Interviewer: The target is a Myb/SANT-like DNA-binding domain-containing protein from Ostreidae: MDAKKQRKANFSDVEVEVLVDAVGTSYKVLYGKFSPCLTNNMKTITWESVTEKVNAVSLQCTRGVVEVKKKWQDMQYAVKKKEAQRKKNLTQTGGGPSQLPMLKPWEEKVC

The starting minibinder is: SPDGELVKKLDMEFPDPKNGVRIKDTIELRRLSDGSISVTVTMVVSAERGAKRADVLRQLRTVIRLTSIAVPNLVRRLQ

Computed backbone of the complex, before any changes:
């Protein structure tokens, strides 16, 4: 039953908006591959900075770095899934609106 | 220079590169000698040549909204 324990509140739209902008601003540091040793230290400091910014707008709980990283990964997966379905629809039948929900403005920045 | 000890500084950036707009939002909290908290918010708006007024205003509105949430949270956590 441990998988059904209390869970922290879902990320609010505001937290998501801050997260996307913070990662976008730091993208080169987070996903660059220059000087691996220094890059890992910079990535750690940078994820801590991203987490601090998200927590500035968190109303109900303090987010951990691991939780913030996980949320980002889940958002990327969800956006990639929506875009893959949209591309599939466009290539199969000559195009048309996707039946999946349209991307929210910050979801467009994740792509 | 504000009086008091800087106890929290948060720099946030809000890029909108498709529209040539970026806003840097700096929030500084200082504890004054009487124990109160002074908050300074500095927003620097950068707009490329040809950026549309509506895009600048939309980004600015977003940053003001987010800052209005962040400032009370940051103050509460210092008290």
């Amino acid at each position: 039953m441990d998988a059904k324990k209390q869970r922290k509140a879902n990320f609010s739209d505001v937290e998501v908006e801050v997260l996307v902008d913070a990662v976008g601003t730091s993208y080169k540091v987070l996903y660059g591959k220059f000087s691996p040793c220094l890059t890992n230290n910079m990535k750690t400091i940078t994820w801590e900075s991203v987490t601090e910014k998200v927590n500035a707008v968190s109303l109900q709980c303090t987010r951990g770095v691991v939780e913030v990283k996980k949320k980002w990964q889940d958002m990327q997966y969800a956006v990639k899934k929506k875009e893959a379905q949209r591309k599939k629809n466009l290539t199969q039948t000559g195009g048309g609106p996707s039946q999946l929900p349209m991307l929210k403005p910050w979801e467009e920045k994740v792509c | 220079s504000p009086d008091g000890e800087l106890v929290k500084k948060l720099d946030m950036e809000f890029p909108d590169p498709k529209n040539g707009v970026r806003i840097k939002d700096t929030i500084e909290l200082r504890r004054l000698s009487d124990g109160s908290i002074s908050v300074t918010v500095t927003m620097v708006v950068s707009a490329e040549r040809g950026a549309k007024r509506a895009d600048v205003l939309r980004q600015l509105r977003t940053v003001i909204r987010l800052t209005s949430i962040a400032v009370p949270n940051l103050v509460r956590r210092l008290q």

All structures and binding changes here are computed predictions, not measurements.

What does P2L+P15V do to the starting template?

Designer: Predicted binding is weaker. Binder loop position 2 has no lasting target contact either way, and valine 15, on the first strand, only grazes target T25, as proline does. The contacts don't explain the loss.

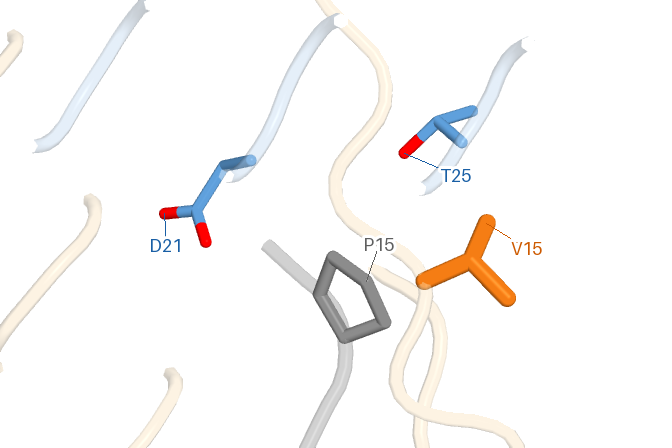
P15V near target D21 and T25, with the old side chain gray, the new one orange and target residues blue. These views use one predicted model apiece and draw its polar contacts as dashes; the discussion ignores those that don't recur across predictions.

Interviewer: What about K8N+A70L?

Designer: The calculation strongly disfavors it and finds no reliable binding arrangement. In the template, K8 forms a salt bridge with target E52, and A70, on the binder's first helix, rests against target A56. Asparagine removes the charge and leucine may crowd the fit, so either could be responsible.

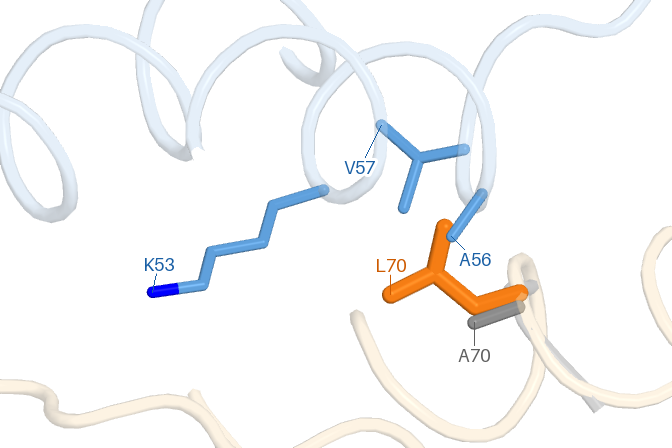
A70L, overlaid on the template's pose, with target K53, A56 and V57.

Interviewer: And T62R+S68A?

Designer: This variant outperforms in silico and becomes the template. On the binder's helix, T62 hardly reaches target E17, whereas the longer, positive arginine forms salt bridges with target E17 and D21, despite the target's positive K109 nearby. Binder P15 also settles against target T25. Position 68 makes no stable contact, so arginine is the likelier cause, though its effect isn't isolated.

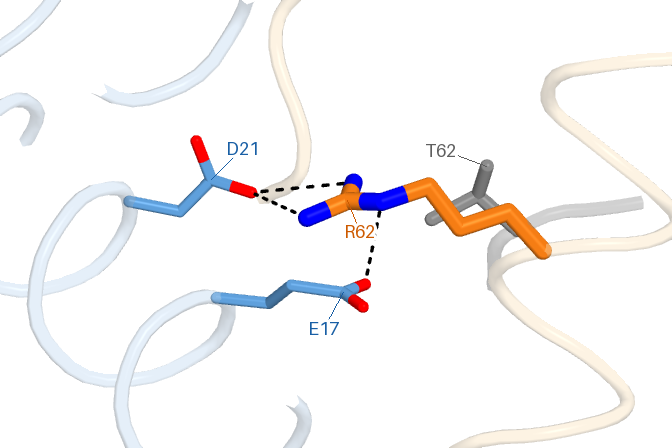
T62R with target E17 and D21.

Interviewer: How does P15E+V39P fare?

Designer: Predicted binding is stronger, and both mutations join the template. Glutamate 15 lies against target T25 as proline did, while position 39, on the binder's third strand, has no steady contact. Elsewhere, binder R62 and L66 gain packing against target E17, and binder N73 adds a hydrogen bond to the target's N55 backbone, although binder D11 loses its backbone bond to target K53. A subtle repositioning may explain the gain.

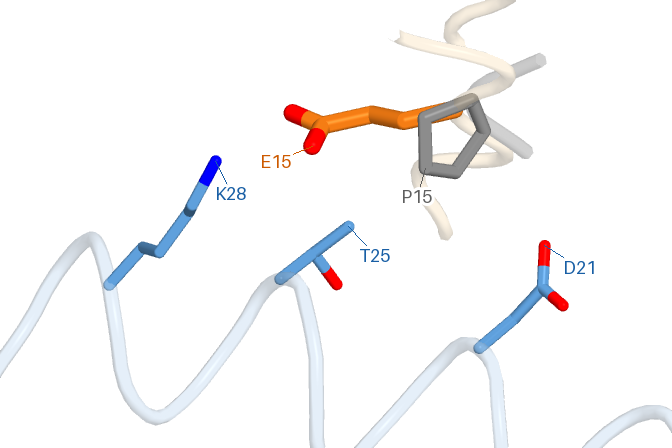
P15E with target D21, T25 and K28.

Interviewer: What happens with K9M+R76F?

Designer: It is expected to be a much weaker binder, and its placement is uncertain. The template's K9 and R76 only brush target E52 and L59, respectively. Both mutations replace a positive charge with a hydrophobic group, but such marginal contacts don't explain so large a drop.

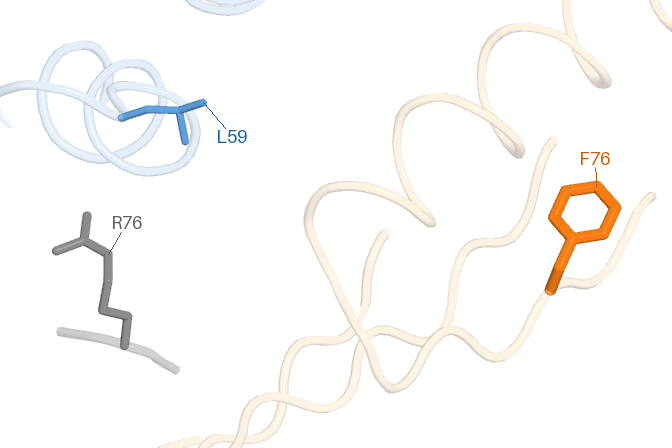
R76F, overlaid on the template's pose, with target L59.

Interviewer: And L10F+R65E?

Designer: That pair is expected to hurt badly. Phenylalanine 10 sits against target E52 just as leucine does, but glutamate 65 loses arginine's salt bridge to target E17. Binder R62 and L66 also lose packing there, as does binder E15 at target T25. Repulsion from the target's acidic patch is a plausible cause, though phenylalanine may contribute.

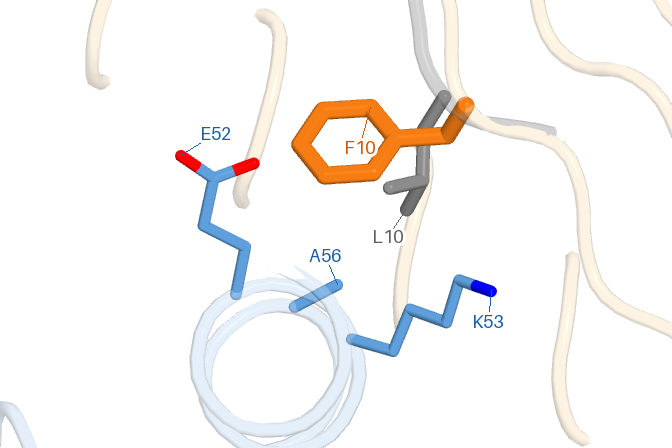
L10F with target E52, K53 and A56.

Interviewer: What does D3P+K9R do?

Designer: Predicted binding is essentially unchanged, so the template stays. Binder loop position 3 remains without a stable contact, and arginine 9 keeps lysine's charge and its glancing touch on target E52.

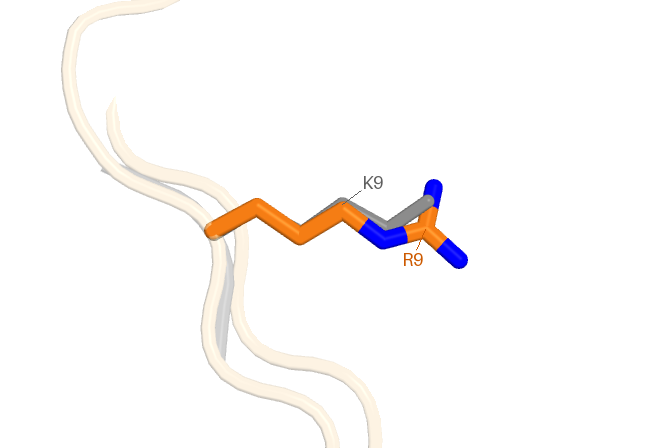
K9R, with no target residue close enough to draw.

Interviewer: How about F14Y+R76K?

Designer: The calculation has no real preference, and neither mutation is kept. Tyrosine 14 preserves an aromatic ring against target D21, while lysine 76 stays positive but loses a faint contact with target L59. Added packing of binder K8 on target E52 and binder M12 on target V18 brings no net benefit.

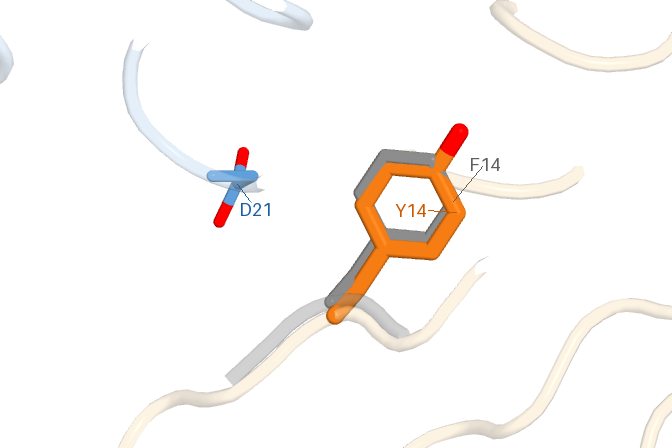
F14Y with target D21.

Interviewer: And E15V+L32G?

Designer: It ties in silico, leaving the template in place. Valine 15 merely skims target D21 and T25, where glutamate packs against T25, suggesting that neither this packing nor the charge is essential. Position 32, on the binder's second strand, has no lasting contact before or after.

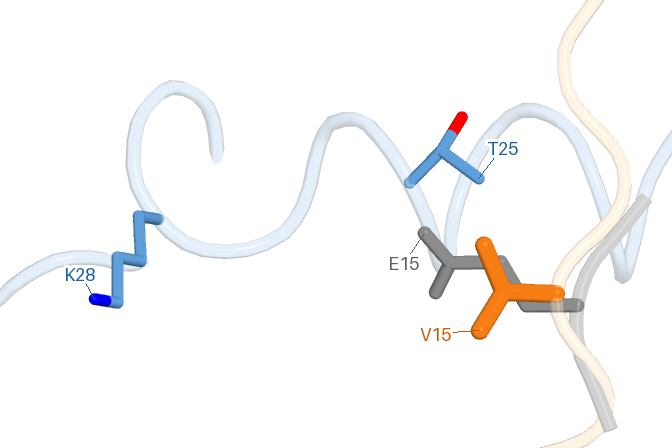
E15V with target T25 and K28.

Interviewer: What comes of K8Y+E13A?

Designer: It is expected to bind about as well, and isn't adopted. Tyrosine 8 replaces the salt bridge to target E52 with a hydrogen bond and packing, which may compensate. Alanine 13 still meets target T25, so that contact seems not to need a long side chain.

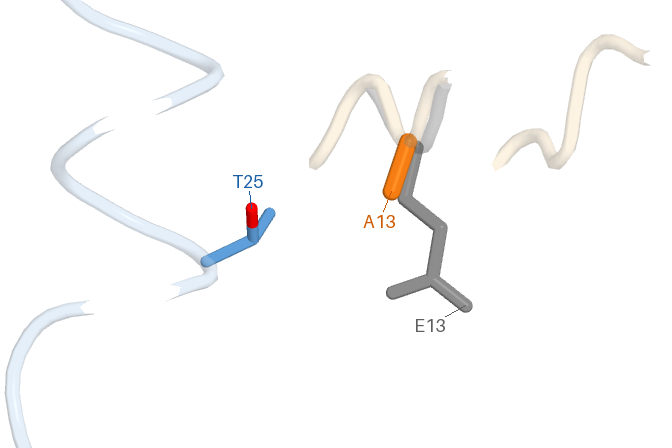
E13A with target T25.

Interviewer: What about E13Y+N73A?

Designer: Predicted binding is far weaker, with no dependable pose. The template's N73 hydrogen-bonds to the backbone of target N55, A56 and S58, where a helix ends, and leans on target L59. Alanine lacks the amide for those bonds. That is a likely cause, but a bulky tyrosine 13 beside target T25 could also interfere.

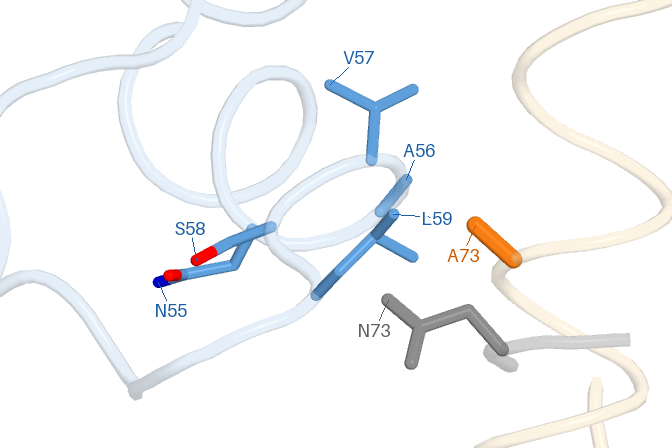
N73A with target N55, A56, V57, S58 and L59.

Interviewer: How does F14V+L66Y compare?

Designer: It comes out about level in the calculation, so the template holds. Valine 14 still touches target D21. Tyrosine 66 keeps leucine's packing on target E17 and V18, extends to V14 and D21, and hydrogen-bonds to D21. However, binder R62 loses its packing and salt bridge with target E17, so gains and losses may cancel.

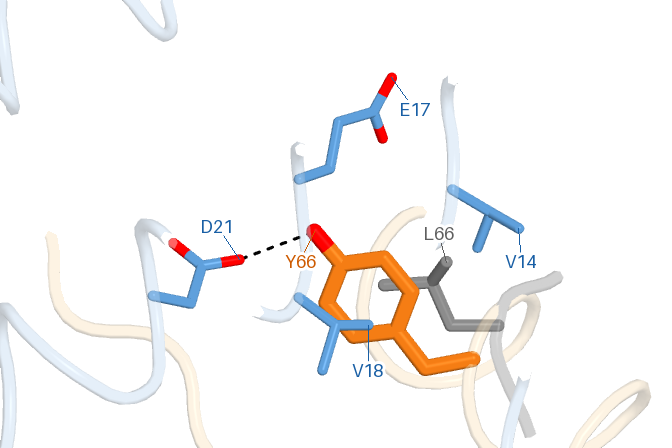
L66Y with target V14, E17, V18 and D21.

Interviewer: And M12W+A70F?

Designer: It underperforms severely in silico. Tryptophan 12 keeps methionine's contact with target K53 and adds V18, while phenylalanine 70 reaches beyond target A56 to V18 and V57. Yet binder L10 loses its packing on target E52, binder L66 its packing on V18, and binder N73 its bond to target N55. The larger rings probably displace their neighbors.

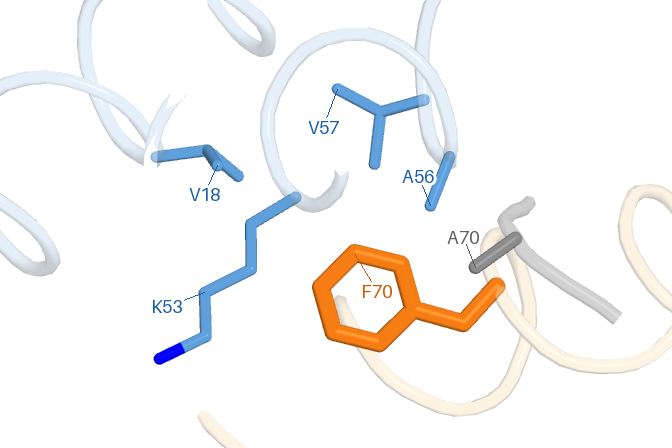
A70F with target V18, K53, A56 and V57.

Interviewer: What does N73A+R77Y do?

Designer: It is heavily disfavored by the calculation, which cannot place it with confidence. The template's R77 hydrogen-bonds to the backbone of target N55, S58 and C61, alongside the bonds from binder N73. Alanine and tyrosine are unlikely to reproduce that network. Both variants containing N73A fare poorly, although neither tests it alone.

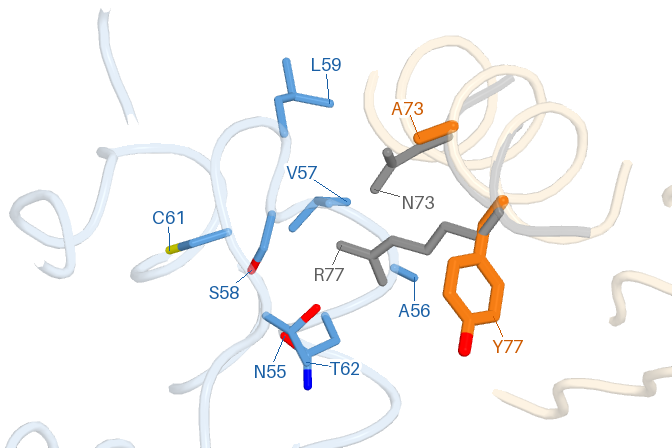
N73A+R77Y, overlaid on the template's pose, with target N55 through L59, C61 and T62.

Interviewer: How about D11N+R62P?

Designer: A far weaker binder is expected. Position 11 barely meets target K53 with either side chain. Proline 62 gives up the salt bridges to target E17 and D21 and may distort the binder's helix. Binder R65 also loses its bridge to E17, and binder E15 its packing on target T25. This again suggests that the acidic patch matters.

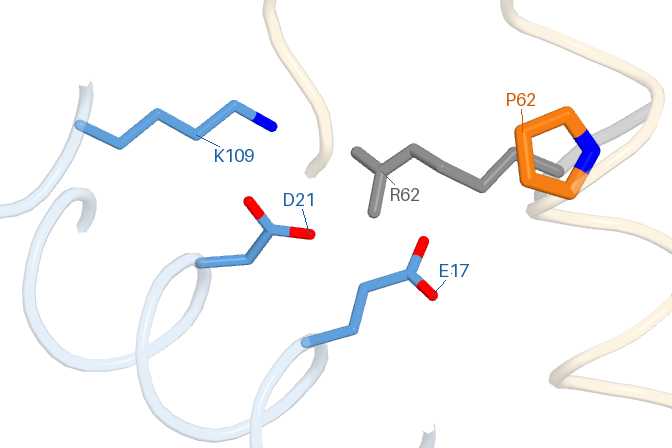
R62P with target E17, D21 and K109.

Interviewer: And K9Y+E15L?

Designer: It is expected neither to help nor to hurt, and isn't kept. Tyrosine 9 grazes target E52 as lysine does, so a positive charge there looks dispensable. Leucine 15 retains glutamate's packing against target T25, though binder E13 loses its own.

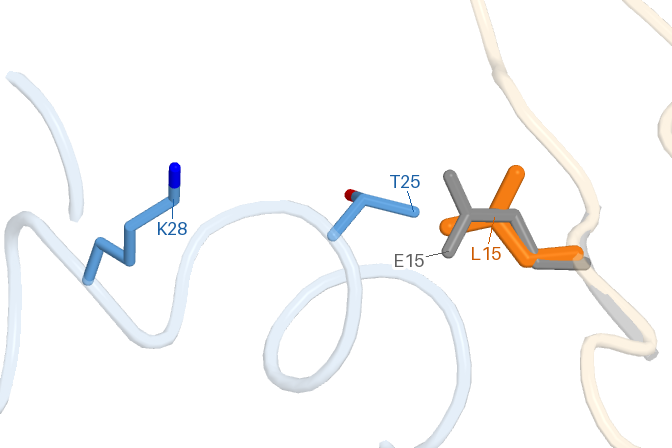
E15L with target T25 and K28.

Interviewer: Which design is best overall?

Designer: The template carrying P15E+V39P+T62R+S68A, whose predicted binding is much stronger than the start's, with a confidently modelled interface. Its sequence is: SPDGELVKKLDMEFEDPKNGVRIKDTIELRRLSDGSISPTVTMVVSAERGAKRADVLRQLRRVIRLTAIAVPNLVRRLQ

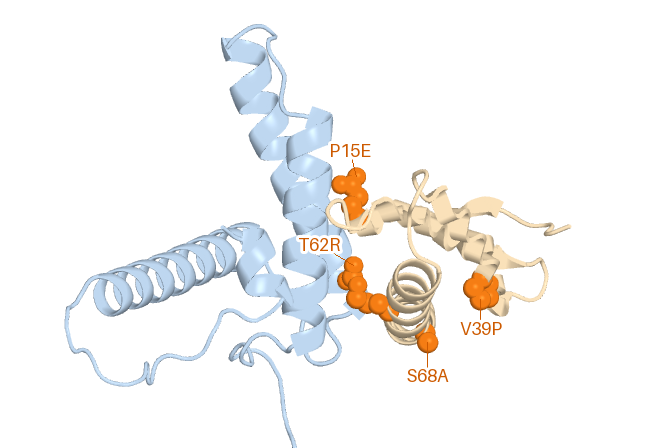
The final complex, with the target pale blue, the binder pale orange and side chains that differ from the start as orange spheres.

Interviewer: What does this target want from a binder?

Designer: The predictions favor long, positive side chains at binder positions 62 and 65, facing target E17 and D21. They also favor hydrogen-bond donors, binder N73 and R77, against the target backbone from N55 to C61. Between these polar anchors, binder L66, I69, A70 and L74 cover the hydrophobic patch of target V14, V18, A56 and V57. Position 66 accommodates tyrosine, while 70 seems best kept small.

Along the binder's first strand, position 8 appears to suit a side chain that can reach and bond with target E52, and positions 14 and 15 tolerate some variety. Because the mutations come in pairs, individual roles remain inferences. Still, the predictions argue against an acid at 65, proline at 62, large rings at 12 and 70 together, hydrophobic replacements at 9 and 76 together, and removing the side chains that bond to the target's backbone.